Client: My target is a polymerase nucleotidyl transferase domain-containing protein from Meiothermus, possibly just one domain of it: MTIRERILKQLDALSPAQLAELLDDLEARTRPPLNKEAVLALREPIRALAQRYGVERLWLFGSVVRGTAQAGSDVDFLAQFARAKLEDRLDFKEGLEALLGWPVEVVEVAHLHPEVQESIWAEAVEL

The starting nanobody is: DVQLVESGGGLVQAGGSLRVSCAASGRTSSIKAMGWFRQAPGKEREFVAAIFPNADVTYYADSVKGRFTISRDSAKNTVYLQMNSLKPEDTAVYYCAADRLYRGGPITSEGAYRYWGQGTQVTVSS

The two are predicted to dock like this:
């Protein structure tokens, strides 16, 4: 019996509410990742979040910029904060995740590893 | 579960103003964003405006910028859409949407929201 056949058999055991939850999860797993254009279309509210949390400069980088993002990829931002406040980074990350509806990673410029700096700066797109 | 109830729709003359509201009830503590969409006859539902309750950040479709204002009353779990300088092309059913689906995509996507109201009709006469 194939994995697909096993999944189909289990569907008969689910309530309508359980089926709705399963459908939400399946759609989330199969939804195509955000591309660069989708992120940049939201530049205005992204900048508003950045201003609120003390981000002076912000870049998009990583698989989204390269066009190689997959369903498991985060949207990667590089941020230069005006002040070193831990809660601002966490709050900014949460705001971006709510805005984009996708997992986000925020890397601080001051914490960028030296061995990856050249490649990141070569692809970074300033917001 | 969350229930969304829109109100305040009606008939208004072009150039006039109207305020619609959306009250959320039930398990509202998990709501990270609320927004408004609209659907004109024969057209696809389109994004109008969204608000992030905790960040006090708003975002608007280009077609309504400067004319519409989204706001919220956190004590009542209610979101408002103040619509000024109304045009006949603003005629639509206006829907409230709330709560972000995991990996639901940008805040402008209707697929990004779990809960929806039944809609309120706004008609702008010339």
């Amino acid at each position: 019996m194939t994995i697909r056949e096993r999944i189909l058999k289990q569907l008969d055991a689910l309530s309508p509410a359980q089926l709705a939850e399963l459908l939400d999860d399946l759609e989330a797993r199969t939804r195509p990742p955000l591309n660069k254009e989708a992120v940049l279309a939201l530049r205005e509210p992204i900048r508003a979040l950045a201003q609120r949390y003390g981000v002076e400069r912000l870049w998009l980088f990583g698989s989204v910029v390269r066009g190689t993002a997959q369903a498991g990829s985060d949207v990667d931002f590089l941020a230069q904060f005006a002040r070193a406040k831990l809660e601002d980074r966490l709050d900014f990350k949460e705001g971006l995740e709510a805005l984009l509806g996708w997992p986000v990673e925020v890397v601080e410029v001051a914490h960028l590893h030296p061995e990856v700096q050249e490649s990141i700066w070569a692809e970074a797109v300033e917001l | 579960d969350v229930q969304l109830v829109e109100s305040g729709g009606g008939l208004v003359q072009a150039g006039g103003s109207l305020r619609v509201s959306c009250a959320a009830s039930g398990r509202t503590s998990s709501i990270k964003a609320m927004g408004w969409f609209r659907q004109a006859p024969g057209k696809e539902r389109e994004f109008v405006a969204a608000i992030f309750p905790n960040a006090d950040v708003t975002y608007y479709a280009d077609s309504v910028k400067g004319r519409f204002t989204i706001s919220r009353d956190s004590a009542k779990n209610t979101v408002y859409l103040q619509m000024n300088s109304l045009k006949p092309e603003d005629t639509a059913v206006y829907y409230c949407a709330a709560d972000r689906l995991y990996r639901g995509g940008p805040i402008t996507s209707e697929g990004a929201y779990r809960y929806w109201g039944q809609g309120t009709q706004v008609t702008v006469s010339s």

How does it sit?

Consultant: Every structure and binding outcome here is computed rather than measured, and residues are numbered sequentially along each chain.

The binder's CDR2 lies against target helices, with Phe52 on Ala98 and Leu99, Val57 on Leu49, and Tyr59 on Leu42 and Pro45. In CDR3, the backbone of Gly104, Gly105 and Ile107 hydrogen-bonds to that of target Gly101 and Leu99, while Pro106 rests on target Leu34 and Leu42. Framework Lys65 forms a salt bridge with target Glu44.

Client: For the first step, what do N54K and G111Y together do to affinity?

Consultant: They raise predicted affinity, and the pair becomes the working design. In CDR2, Asn54 has no steady contact, whereas the positively charged Lys54 reaches target Asp91 and Glu94. In CDR3, Gly111 grazes target Arg31, and Tyr111 makes no lasting contact. Binder Ala55 and Arg100 also gain packing on target Tyr53 and Ala98, respectively. The salt bridges are a plausible cause, but this step cannot separate the two changes.

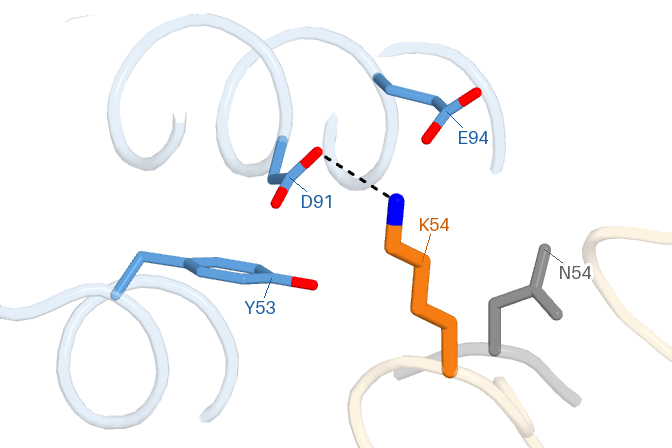
N54K near target Tyr53, Asp91 and Glu94, with the old side chain gray, the new one orange and target residues blue. Only one of the repeated predictions is pictured each time, with dashes for its possible hydrogen bonds; only those that persist from model to model count as bonds in the text.

Client: Would F52L be expected to raise or lower binding?

Consultant: Raise it greatly, so it is carried forward. Leucine keeps this CDR2 position's contacts with target Ala98 and Leu99 and adds Gly95. Glycine leaves a shallow hollow on a helix, and leucine probably settles there better than a broad, rigid ring.

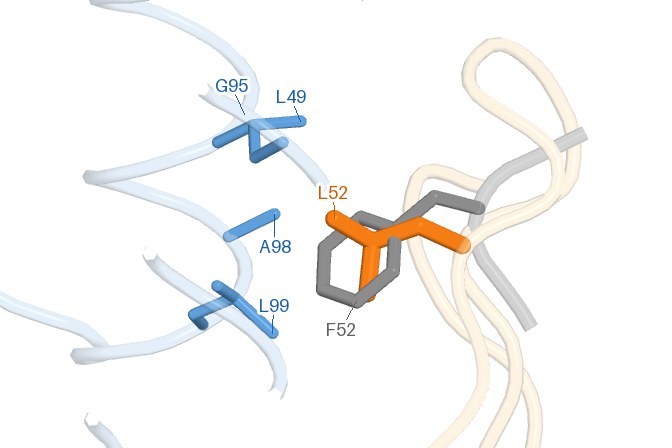
F52L with target Leu49, Gly95, Ala98 and Leu99.

Client: True or false: S109D strengthens binding.

Consultant: False; predicted binding is essentially unchanged, and serine stays. Neither side chain at this CDR3 position has a steady target contact, so the added charge seems to find no partner.

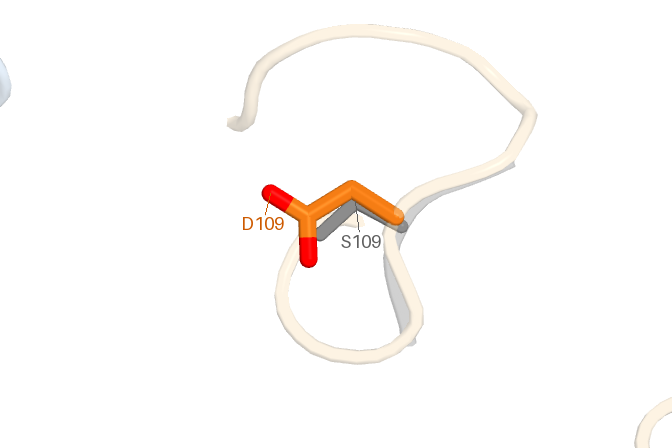
S109D, with no target residue close enough to draw.

Client: If we introduce K54L, should we expect improvement?

Consultant: No, expect a decline, so lysine stays. Leucine gives up the salt bridges to target Asp91 and Glu94 and merely brushes target Arg52. A hydrocarbon side chain seems a poor match for that acidic patch.

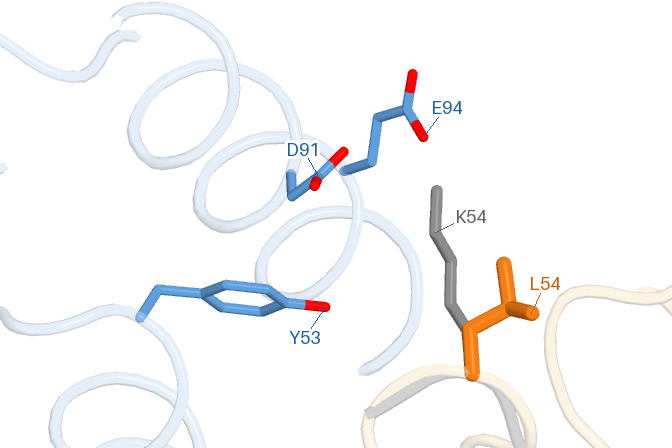
K54L with target Tyr53, Asp91 and Glu94.

Client: With K32R and L52V, does the binder hold on more or less avidly?

Consultant: Less avidly in the prediction, and neither is kept. In CDR1, Lys32 packs against target Glu94 and pairs with its charge; arginine pairs with target Glu97 instead. The shorter Val52 keeps target Ala98 and Leu99 but misses Gly95. Either change could be responsible.

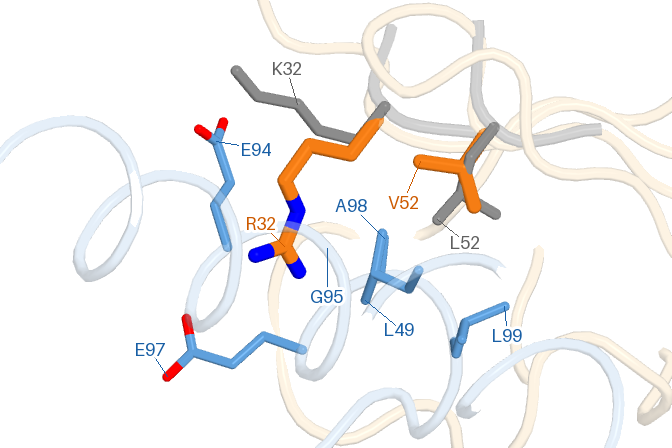
L52V and K32R with target Leu49, Glu94, Gly95, Glu97, Ala98 and Leu99.

Client: Can S29F be regarded as beneficial?

Consultant: No, it is predicted to be inconsequential and is left out. This CDR1 position has no steady hold on the target as serine or phenylalanine, so the ring apparently has nothing to pack against.

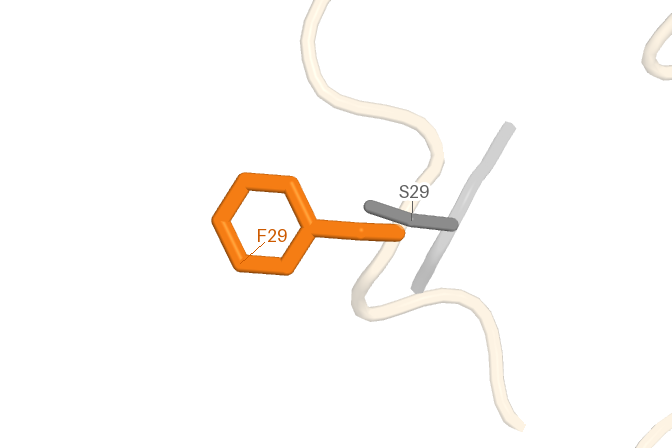
S29F, with no target residue near enough to show.

Client: What do Y59R and G104R do to affinity?

Consultant: They reduce predicted affinity and are set aside. In CDR2, Arg59 retains tyrosine's hydrogen bond to the backbone of target Ala41 and its packing on Leu42 and Pro45. In CDR3, Arg104 keeps the backbone bond to target Gly101 and adds packing and a salt bridge with Glu27. Binder Pro106, however, loses target Leu34. That loss may matter, but the contacts cannot tell us which change is to blame.

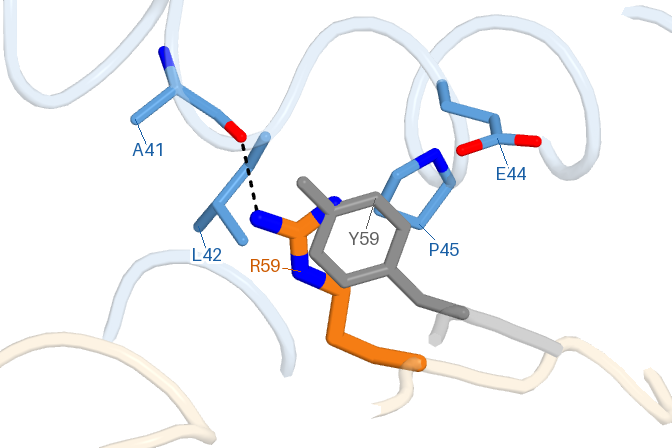
Y59R with target Ala41, Leu42, Glu44 and Pro45.

Client: Would A55G raise or lower binding relative to the working design?

Consultant: Lower it sharply, by the prediction, so alanine stays. This CDR2 residue packs on target Tyr53 and makes a backbone hydrogen bond with target Arg52; glycine holds neither. Removing the methyl group probably costs packing and loosens the loop.

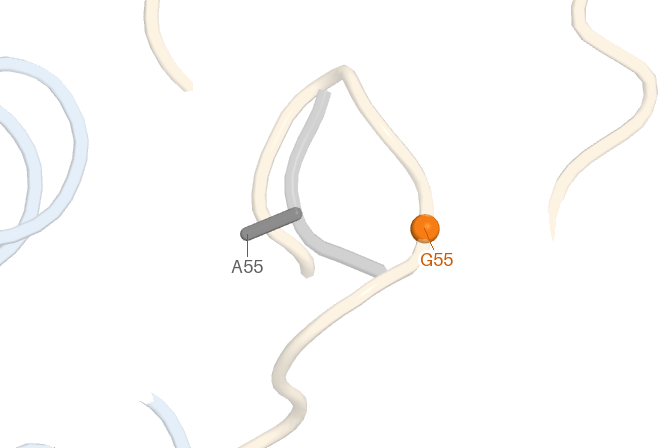
A55G, with the old binder laid onto the new pose and no target residue close enough to draw.

Client: True or false: P106M strengthens binding.

Consultant: False; predicted binding is much weaker, and proline stays. Pro106 in CDR3 rests on target Leu34, but with methionine the complex cannot be placed reliably, so there are no new contacts to interpret. Proline's ring may help shape the loop for its backbone pairing with the target.

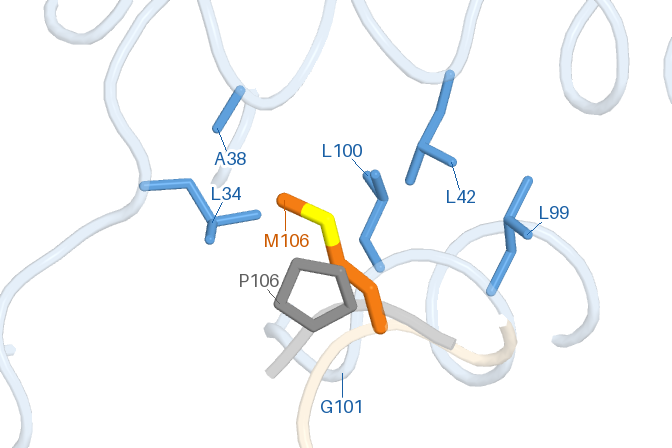
P106M with target Leu34, Ala38, Leu42, Leu99, Leu100 and Gly101.

Client: Should we expect A55I to improve the binder?

Consultant: No, expect a steep decline, and it is not adopted. Isoleucine keeps alanine's contacts with target Arg52 and Tyr53 and even adds Leu49, but binder Leu52 loses target Gly95. The bulk may push CDR2 out of its seat. With glycine also faring poorly, the site appears sized for a methyl group.

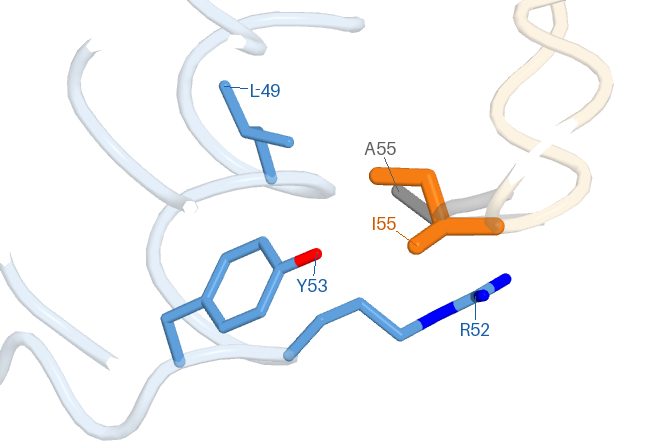
A55I with target Leu49, Arg52 and Tyr53.

Client: Does the K54H variant bind more or less avidly?

Consultant: Less avidly, as modelled, so lysine remains. Histidine only skims target Arg52, Tyr53 and Asp91, and the salt bridges vanish. Binder Ala55 also loses its bond to target Arg52, and binder Arg103 its packing on target Ala28. Histidine is shorter and mostly neutral, so, like leucine, it probably lacks the reach and charge this patch favors.

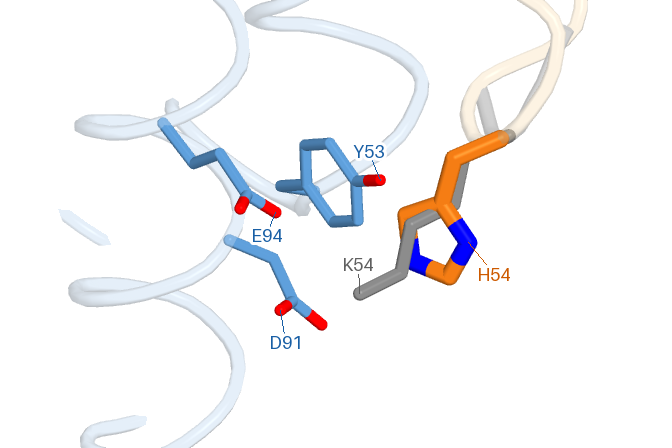
K54H with target Tyr53, Asp91 and Glu94.

Client: Are Y59F and P106Y beneficial together?

Consultant: No, they are predicted to be strongly detrimental, and both are dropped. The binder takes a different pose. Phe59, lacking the hydroxyl, keeps target Leu42 but loses the Ala41 hydrogen bond and the Pro45 packing. Tyr106 lies on target Ala38 rather than Leu34. Losing proline could suffice, judging by P106M, so the hydroxyl's value remains uncertain.

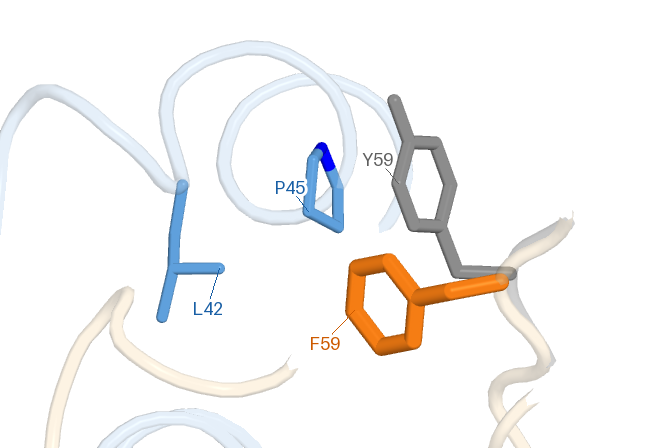
Y59F with target Leu42 and Pro45, the old binder laid onto the new pose.

Client: What does L52D do to affinity?

Consultant: It greatly reduces predicted affinity, so leucine stays. Aspartate keeps target Ala98 but loses Gly95 and Leu99. The binder also loses the Lys32 bridge to target Glu94, the Lys54 bridge to target Asp91 and the Ala55 bond to target Arg52. New packing of binder Tyr59 on target Leu99, and of binder Pro106 on target Leu42, does not appear to compensate. A negative charge is probably costly on a nonpolar patch beside acidic residues.

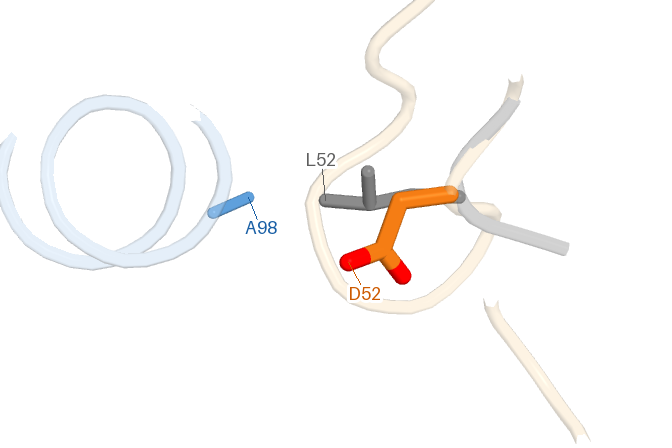
L52D with target Ala98, the old binder laid onto the new pose.

Client: Would A112G be expected to raise or lower binding?

Consultant: Raise it, most likely, and it joins the working design. Neither residue at this CDR3 position has a steady target contact, and binder Ala55 actually loses its hydrogen bond to target Arg52, so that bond seems dispensable. Glycine might let the loop relax, but the contacts do not explain the gain.

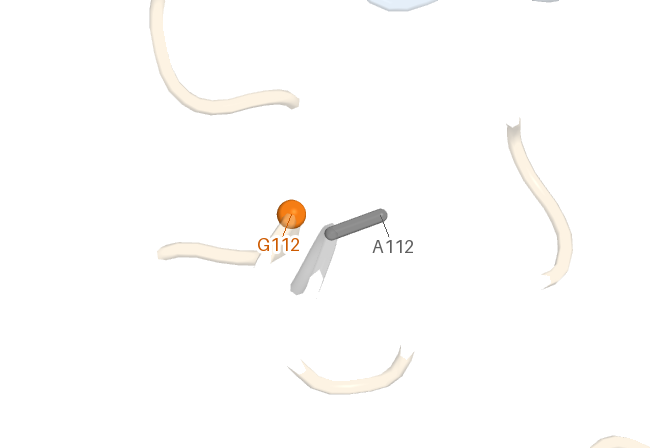
A112G, with no target residue close enough to appear.

Client: True or false: G105E strengthens binding.

Consultant: False; predicted binding weakens, and glycine stays. Glutamate loses the backbone bond to target Gly101, only grazing it and Leu100. Elsewhere in CDR3, Tyr102 shifts from target Pro103 to Glu97 and Gly101, while Arg103 loses its hydrogen bond to target Ala71 and its packing on Trp102. Binder Ala55 regains its bond to target Arg52. The close backbone pairing probably leaves little room for a side chain.

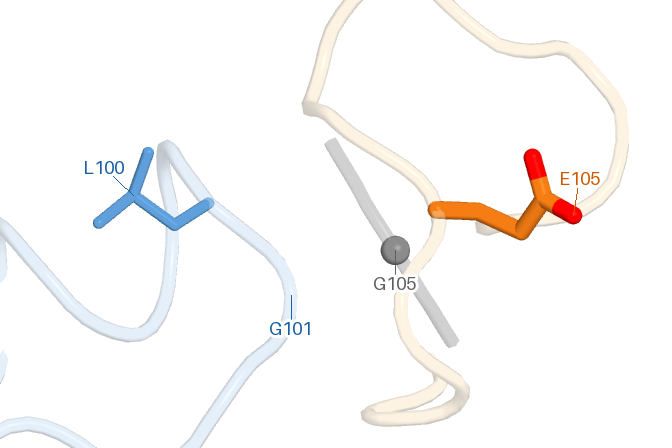
G105E with target Leu100 and Gly101.

Client: If we introduce G105V and P106Y, should we expect improvement?

Consultant: No, expect a large decline, and neither is kept. Binder Gly105 bonds to target Gly101 and binder Pro106 packs on target Leu34, but the variant has no dependable pose to compare. Bulk may distort this stretch of CDR3, though the two changes cannot be separated.

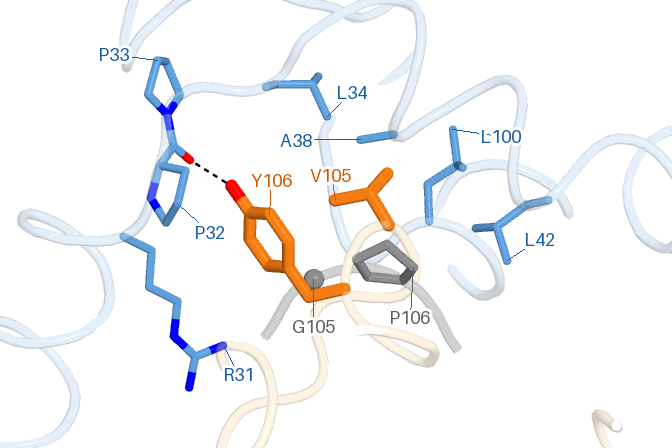
P106Y and G105V with target Arg31, Pro32, Pro33, Leu34, Ala38, Leu42 and Leu100.

Client: Which design comes out best?

Consultant: The one carrying F52L, N54K, G111Y and A112G, which has a confidently modelled interface and is predicted to bind far better than the start: DVQLVESGGGLVQAGGSLRVSCAASGRTSSIKAMGWFRQAPGKEREFVAAILPKADVTYYADSVKGRFTISRDSAKNTVYLQMNSLKPEDTAVYYCAADRLYRGGPITSEYGYRYWGQGTQVTVSS

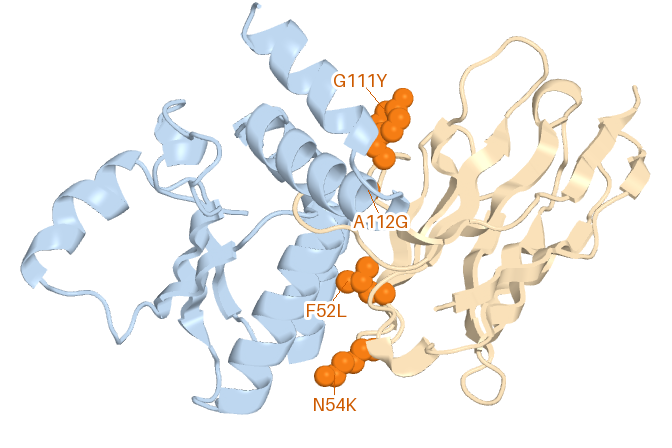
The whole final complex, target pale blue and binder pale orange, with side chains that differ from the start as orange spheres.

Client: So what does this target want from a binder?

Consultant: On its helices, the predictions favor closely fitted nonpolar side chains: binder Leu52 over target Gly95, Ala98 and Leu99, and a small Ala55 against target Tyr53. Beside them, they favor a long positive side chain, Lys54, for target Asp91 and Glu94. Binder Lys32, Val57, Tyr59 and Lys65 support that face, though none is tested alone.

In CDR3, they favor Gly105 and Pro106, within a stretch from Arg103 to Ile107 whose backbone pairs with target Gly101 and Leu99. Glycine at binder position 112 also helps, for reasons the contacts leave open.

They disfavor an aromatic ring or negative charge at binder position 52, losing the charge at 54, shrinking or enlarging 55, and replacing Gly105 or Pro106. The changes tried at 29 and 109 offer no predicted benefit, and an added contact is no guarantee of one when a neighbor loses its fit.